The surface this binder covers is a patchwork of helices, strands and loops, with charged and polar side chains set among hydrophobic ones. It belongs to a UPF0033 domain-containing protein from Bacteroidota, and the sequence shown may be one domain of that protein. The binder is a nanobody, numbered sequentially along its chain rather than by an antibody scheme. All structures and binding outcomes here are computed, not measured.

Target: MAELVDCRGMICPLPIITLKRRMGELARGEELEVTVDNRQASINVTHFLQEYYGIAVQFTEETGVYRATFRNGEPLAGAVPDASQYSCAPTGGQPTSAASDENKMSARPAPTGTVVLCPSNAFGNGDQTLGEILMKGFLSTLEAWPELPQAVVFLNSGVKLAAEGSGALDTLRNLEQKGVKILVCGTCVAFYKLADAVRVGVVSNMFTISGLLQQTSKVIRI

Starting nanobody: EVQLQASGGGLVQAGGSLRLSCAASRSDIIFDAMGWYRQAPGKQRELVASIFNNGRTTYPDSVKGRFAISRDNAENTVYLQMNSLKPEDTAVYYCNTWSGGLGDFWGQGTQVTVSS

Modelled complex:
Amino acid sequence: MAELVDCRGMICPLPIITLKRRMGELARGEELEVTVDNRQASINVTHFLQEYYGIAVQFTEETGVYRATFRNGEPLAGAVPDASQYSCAPTGGQPTSAASDENKMSARPAPTGTVVLCPSNAFGNGDQTLGEILMKGFLSTLEAWPELPQAVVFLNSGVKLAAEGSGALDTLRNLEQKGVKILVCGTCVAFYKLADAVRVGVVSNMFTISGLLQQTSKVIRI
Amino acid sequence: EVQLQASGGGLVQAGGSLRLSCAASRSDIIFDAMGWYRQAPGKQRELVASIFNNGRTTYPDSVKGRFAISRDNAENTVYLQMNSLKPEDTAVYYCNTWSGGLGDFWGQGTQVTVSS
């Protein structure tokens, strides 16, 4: 019987992360069935299997469920399967001893970490309701990143995510407890009349936000 | 350019208390966050406490209720009151300041050792 890898209800990159883990746990040649609940996830799984394993699959769709069956294999010679190419990279903890790999320390004050910039409450351009669903899902994946961002910055309608009533508040609180700085644009808070409603992060200004974006080594703009 | 001077570490028996302090060299900077991190041998550095410029604080569950962070904006100093200390709290404690415009600044660390 095929081993089931059920990725329904998962948002990117979770289907790829889950599939990679199960493929590493199962023997070569063991039959797997992967299920996802949207076409983009099926495309991502197809590309991942071809790119890193050389495995061709075809998904069949029935009532919004996408299924593919294939036999487990090993990564192609020289390939290192990397799920981060199929969405934001998960951060599960900070590497220990990262500085111990370098015998010489630069004296330059280099910016560290990643800033995630959210200029609206929706992920992507298009349907607002879908974009809000995707944004909530995206933020939840940050908790699983190998290295957490130094900061998440909310601008424009994005400030609503840090305010009372937001479905993202628990996720943002968890990130903050792990040391992630959360910045909320003050002008935007005032525009949306949310001054008394901000529940996570610090209300900041454009000089501070632009300085952060300038000094950080990596900005991920959503 | 910002230097952080931490003090107050040492050896203490389980159940005891310590108060850490850390002063920043630049009184003209209002940091968006000040805090304390710790790192035990063989473990990753972890947040112990943060205090933001609006006075809000956050703590991981491992220290909540036992540790209290405060800041003195006039002296640009952050404090960590550590009560009911456990051997598991043994680590090097680092003070940290953060500003969106300037990034992180770190102190040299102070050893806290909790004996059973």

At the start, the binder's CDR2 lies against target E176, G201 and V202, while CDR3 reaches target Q150, K181, L183 and L212. Each round mutates the reference, the best design so far, and is compared with it.

Q: In CDR3, G100 makes a backbone-to-backbone hydrogen bond with target L212, and G101 grazes target T208 and G211. What happens to predicted binding with G100A+G101Y?

A: It improves greatly, and this design becomes the reference. In a different pose, A100 rests on target L212 and its backbone hydrogen-bonds to Q215. Y101 lies against target F207 and G211 and hydrogen-bonds to the F207 backbone. Replacing two glycines probably adds buried surface and stiffens the loop, though neither mutation can take the credit alone.

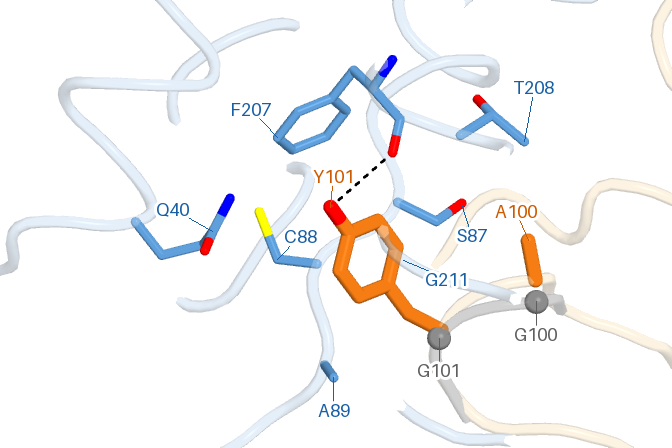
G100A+G101Y near target F207, T208 and G211, with the old binder laid onto the new pose, old side chains in gray, new ones in orange and target residues in blue. Dashes in these pictures mark polar contacts in a single prediction; only those that persist from model to model count as bonds in the text.

Q: D28 in CDR1 has no steady target contact, and N54 in CDR2 only brushes target V202. In your view, does D28S+N54F make the binder stick better in the model?

A: No, predicted binding is far worse, and the reference stands. The variant has no reliable placement on the target, so there are no new contacts to explain the loss or assign it to either mutation.

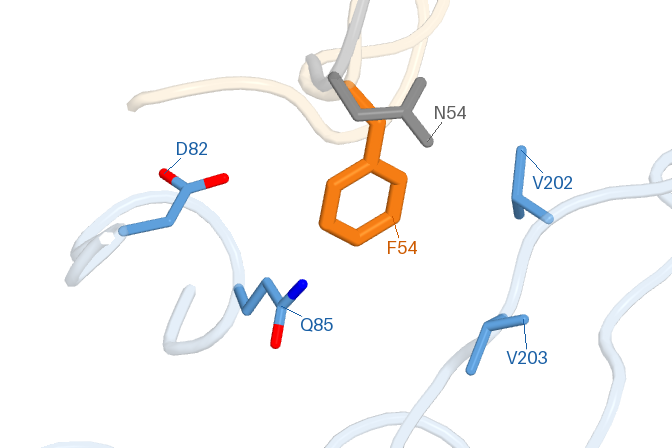
N54F, laid onto the earlier pose, near target D82, Q85, V202 and V203.

Q: I29 in CDR1 makes no lasting contact, and G103 in CDR3 skims target Q215. True or false: I29Y+G103A strengthens predicted binding.

A: False; it is predicted to be much weaker, and the pair is dropped. No dependable pose emerges. Glycine allows backbone shapes that other residues resist, so CDR3 may need it at 103, but the tyrosine could also be responsible.

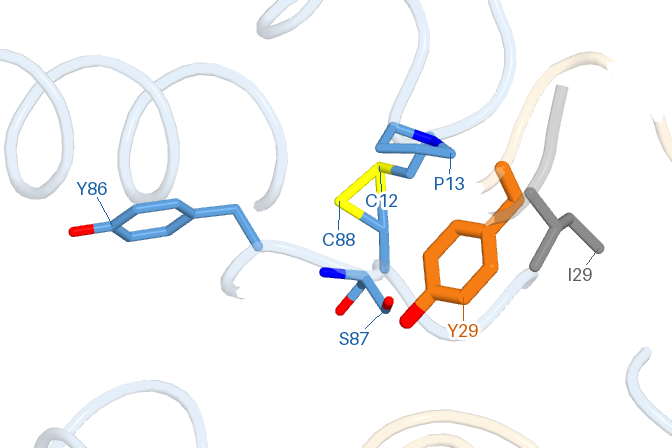
I29Y, laid onto the earlier pose, near target P13, Y86, S87 and C88.

Q: F52 in CDR2 sits against target K181 and V202. Is F52W bad news for modelled binding?

A: No, it is good news: predicted binding improves, and W52 joins the reference. The pose changes, but the tryptophan meets the same two target residues. Its larger ring probably covers more of the valine and of the lysine's hydrocarbon stem, which offers a packing surface despite its charged tip.

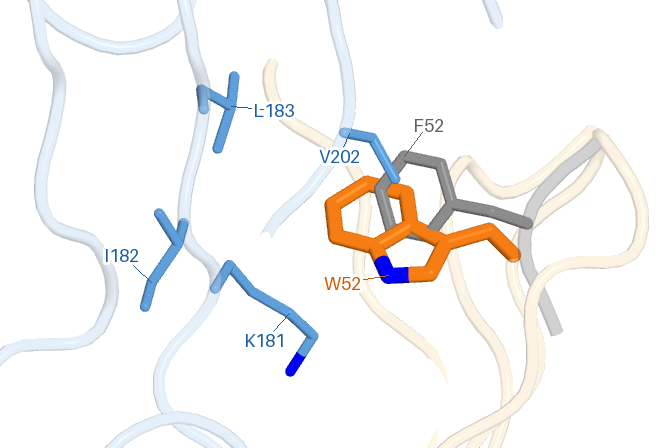
F52W beside target K181, I182, L183 and V202.

Q: R56 in CDR2 forms a salt bridge with target E176, touches G201 and hydrogen-bonds to its backbone. A100 in CDR3 touches target T208 and makes backbone hydrogen bonds with L212 and Q215. Does R56K+A100Y reduce predicted affinity?

A: Yes, predicted affinity falls sharply, and the reference stays. The binder takes a different pose, with K56 pairing with target D82 and touching Q85, and Y100 against target Y86 and C88. Both positions have left their former partners. Tyrosine may be too large for the space at 100, and lysine may not reproduce arginine's hydrogen bonds.

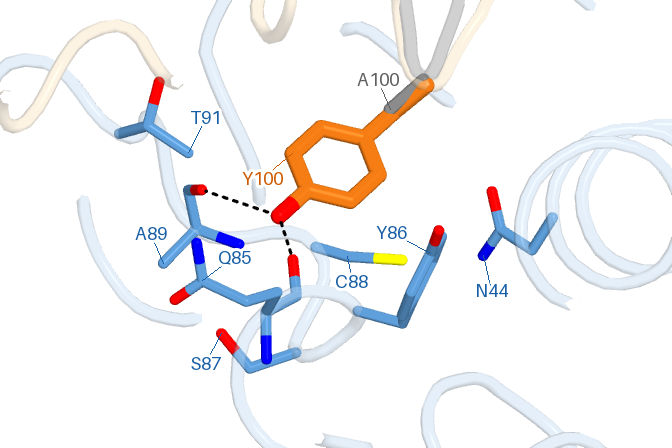
A100Y near target Y86, S87 and C88, with the old binder laid onto the new pose.

Q: I30 in CDR1 leans on target P90, and Y59 in CDR2 grazes target Q177. What does I30L+Y59L do to predicted binding?

A: It stays about level, so the reference is kept. The pose shifts, L30 meets target S97, and L59 still only grazes Q177. Neither position seems to supply a contact that depends on its exact side chain.

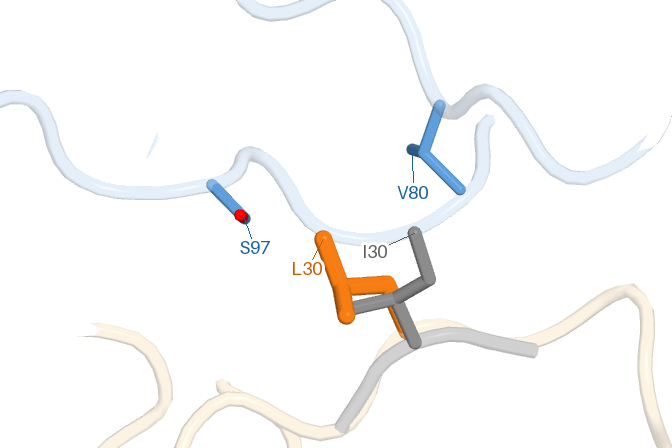
I30L near target V80 and S97, with the old binder laid onto the new pose.

Q: R26 in CDR1 just reaches target K104, and S99 in CDR3 just reaches target Q215. Would you expect R26Y+S99R to make the binder stick better?

A: No, predicted binding is much worse, and neither mutation is kept. The model cannot place the variant with confidence. A long, charged arginine between W98 and A100 might disturb CDR3, but no contacts are available to test that idea.

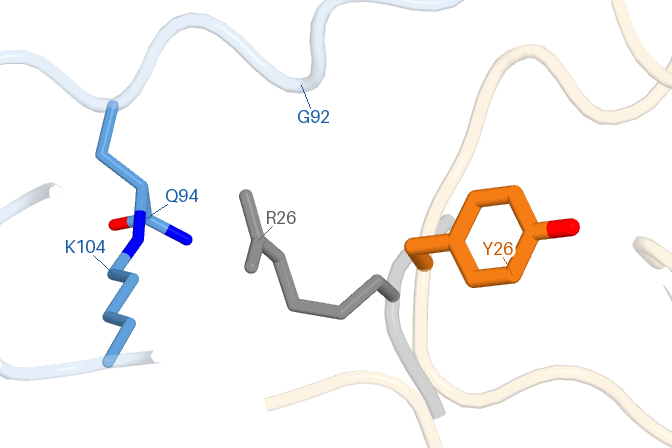
R26Y, laid onto the earlier pose, near target G92, Q94 and K104.

Q: W52 in CDR2 covers target K181 and V202, while Y101 in CDR3 touches target G211 and hydrogen-bonds to the F207 backbone. True or false: W52F+Y101F strengthens predicted binding.

A: False; the prediction is far weaker, and the reference holds. In a different pose, F52 retains both partners and F101 lies against target F207, T208 and G211, without the hydrogen bond. Undoing the earlier tryptophan gain probably explains part of the loss, and removing the tyrosine hydroxyl may add to it.

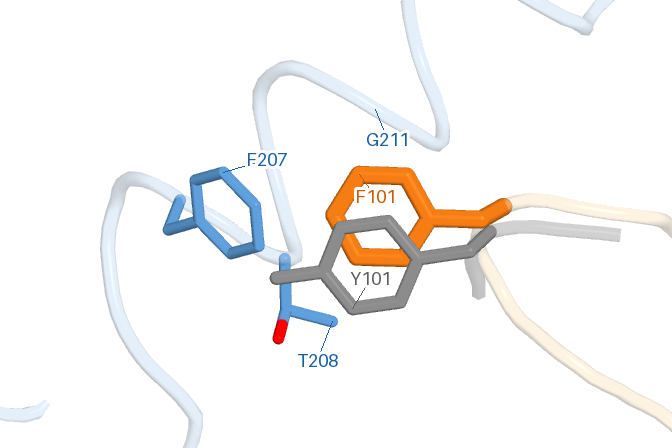
Y101F near target F207, T208 and G211, with the old binder laid onto the new pose.

Q: D32 in CDR1 makes only a glancing contact with target P90. Is D32F bad news for modelled binding?

A: Yes, predicted binding drops steeply, so D32 stays. The variant finds no trustworthy pose. So faint a contact does not explain the loss; the aspartate may help shape the loop, or the ring may not fit.

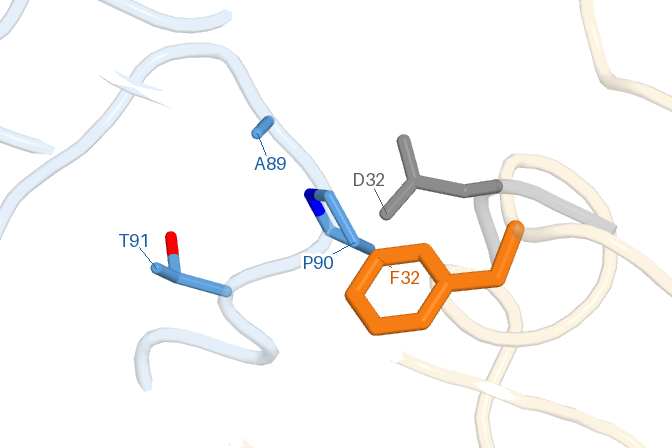
D32F, laid onto the earlier pose, near target A89, P90 and T91.

Q: I30 in CDR1 rests on target P90. Does I30L by itself reduce predicted affinity?

A: No, predicted affinity seems steady, and the reference is unchanged. The pose shifts and L30 now meets target Q50, where in the earlier pairing it met S97. Changing partners at so little cost suggests that this position is no anchor.

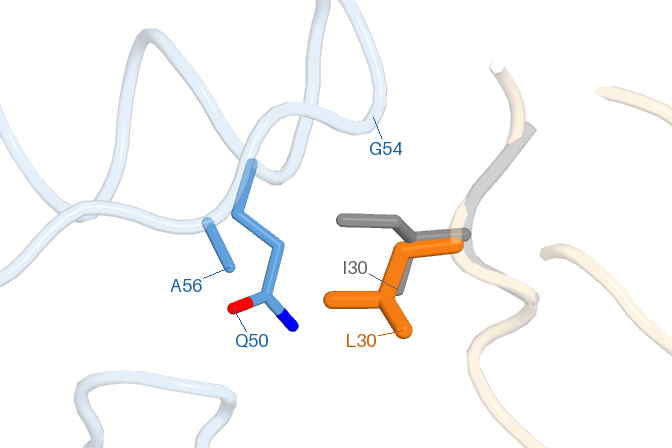
I30L near target Q50, G54 and A56, with the old binder laid onto the new pose.

Q: In CDR3, W98 hydrogen-bonds to target Q150 and lies against K181 and L212, while Y101 touches target G211 and bonds to the F207 backbone. What happens to predicted binding with W98Y+Y101T?

A: It deteriorates badly, and both original residues remain. No convincing pose is found. Both side chains shrink, which probably removes packing and misplaces their hydrogen-bonding groups, though the share of each is unknown.

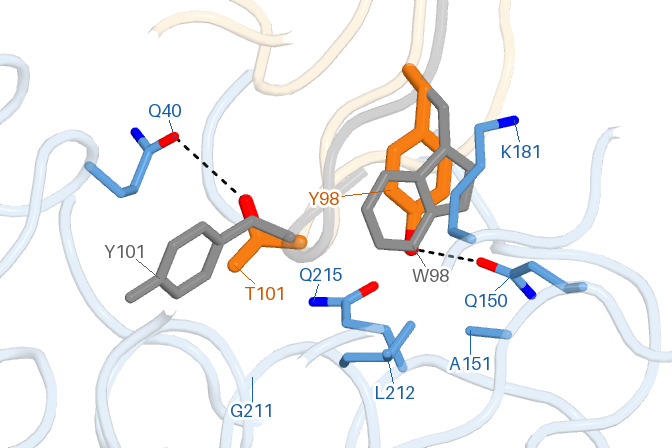
W98Y+Y101T with target Q150, K181, G211, L212 and Q215.

Q: In CDR2, R56 has its salt bridge to target E176 and its contacts with G201, and T58 touches target E176 and Q177. Do you think R56Y+T58I makes the modelled binder stick better?

A: Yes, predicted binding improves, and this becomes the reference. Y56 hydrogen-bonds to target E176 and lies across E176, G201 and V202, while I58 keeps the threonine's partners. As the pose shifts, binder R26 gains a salt bridge with target D101, and framework L47 loses touch with target K178. Broader packing may more than repay the lost salt bridge at 56, but the two mutations' contributions are not separated.

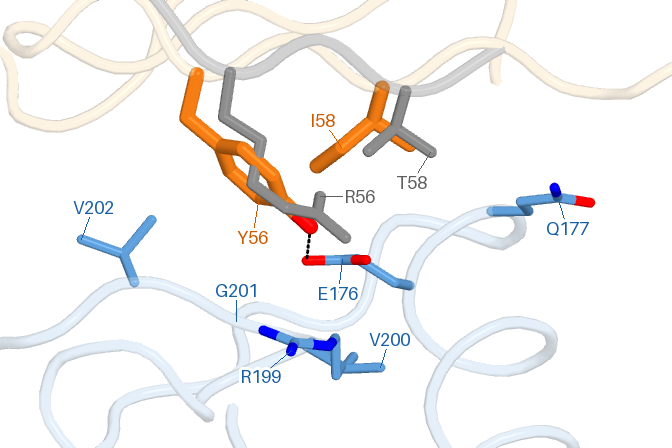
R56Y+T58I beside target E176, Q177, G201 and V202.

Q: I29 in CDR1 has no steady partner, and Y59 in CDR2 brushes target Q177. True or false: I29D+Y59D strengthens predicted binding.

A: False; the prediction is essentially unchanged, and the reference stays. D29 still has no partner and D59 still brushes Q177, so both charges probably remain in water. The pose shifts and binder R26 loses its salt bridge with target D101, which suggests that this bridge is dispensable.

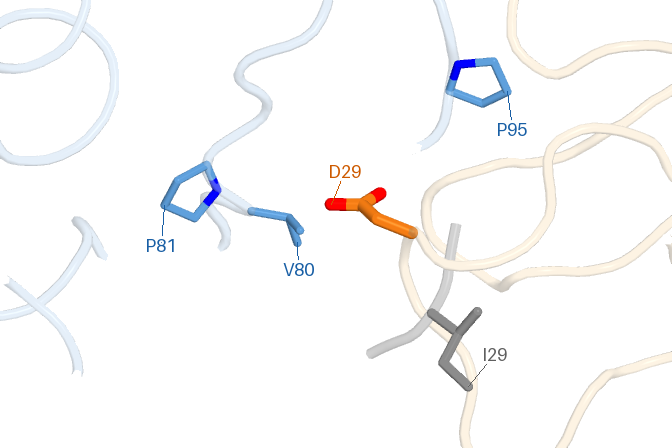
I29D near target V80, P81 and P95, with the old binder laid onto the new pose.

Q: Y56 in CDR2 hydrogen-bonds to target E176 and covers E176, G201 and V202. Is Y56L bad news for modelled binding?

A: Yes, predicted binding worsens, and Y56 is retained. In a shifted pose, leucine only skims target G201 and V202 and no longer engages E176. Hydrophobicity alone seems insufficient here: tyrosine and arginine both have the reach and a polar group to meet the glutamate.

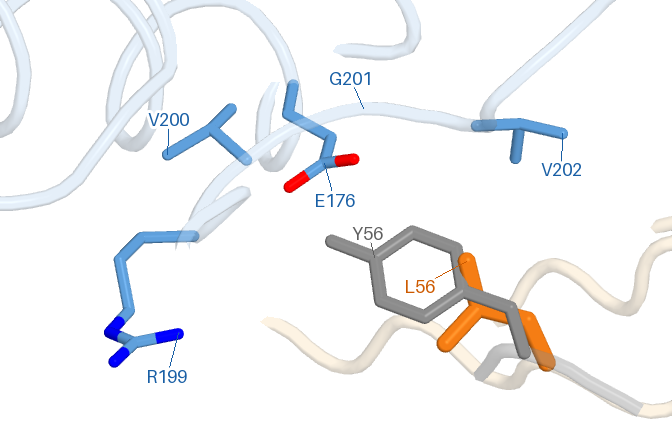
Y56L beside target E176, G201 and V202.

Q: N53 in CDR2 has no steady contact. A100 in CDR3 fits against target T208 and L212, with a backbone hydrogen bond to Q215. Does N53H+A100V reduce predicted affinity?

A: Yes, predicted affinity decreases, so the pair is set aside. H53 finds no partner, and V100 keeps target T208 and Q215 but loses L212. The pose shifts, costing binder Y101 its packing on target F207 and binder R26 its salt bridge. Branched valine may be too bulky here, although an effect of the histidine cannot be excluded.

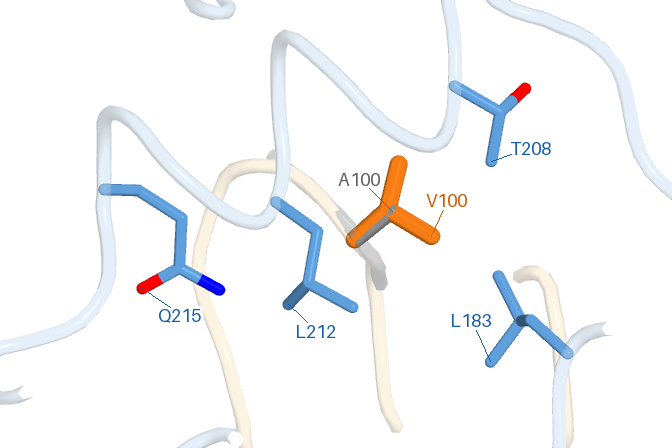
A100V near target L183, T208, L212 and Q215, with the old binder laid onto the new pose.

Q: G103 in CDR3 lightly touches target Q215. What happens to predicted binding with G103Y?

A: It deteriorates greatly, and G103 stays. Y103 does settle against target Q215, but the pose shifts and binder R26 loses its bridge to target D101. That bridge seemed dispensable earlier, so the contacts do not explain the drop. A need for glycine in the loop would fit both this round and the one containing G103A.

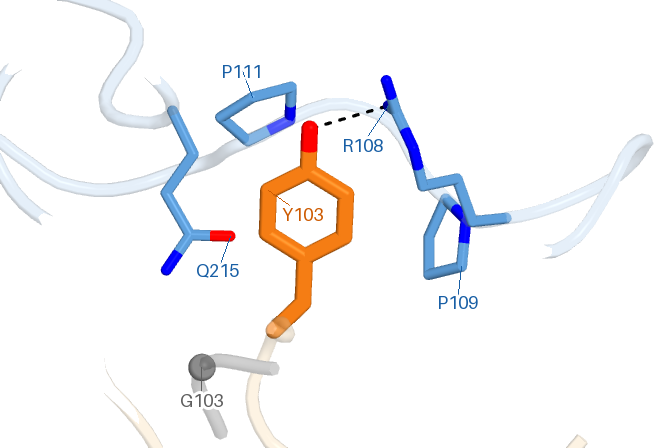
G103Y near target R108, P109, P111 and Q215.

The best design overall carries F52W+R56Y+T58I+G100A+G101Y. It is predicted to bind far better than the start, with a confidently modelled interface.

Final nanobody: EVQLQASGGGLVQAGGSLRLSCAASRSDIIFDAMGWYRQAPGKQRELVASIWNNGYTIYPDSVKGRFAISRDNAENTVYLQMNSLKPEDTAVYYCNTWSAYLGDFWGQGTQVTVSS

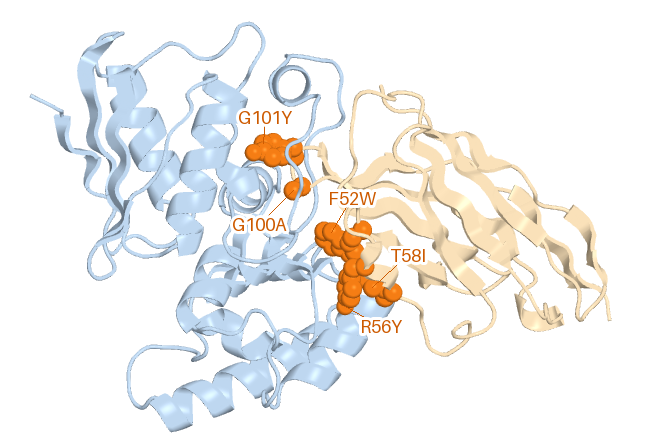
The whole final complex, with the target in pale blue, the binder in pale orange and side chains that differ from the start as orange spheres.

The predictions favor aromatic side chains that combine packing with well-placed hydrogen bonds. In CDR2, that means tryptophan at 52 over target K181, L183 and V202, and tyrosine at 56 reaching target E176, with isoleucine at 58 against target E176 and Q177. In CDR3, they favor tryptophan at 98 for target Q150, K181 and L212, a small alanine at 100 against target T208 and L212, and tyrosine at 101 bonding to the target F207 backbone.

Binder positions 30 and 59 appear tolerant, and 29 accepts aspartate. The predictions argue against leucine at 56 and large rings at 32 or 103, and, from paired mutations only, against more bulk at 100 or smaller side chains at 98 and 101. Residues that hardly touch the target are not necessarily free to change.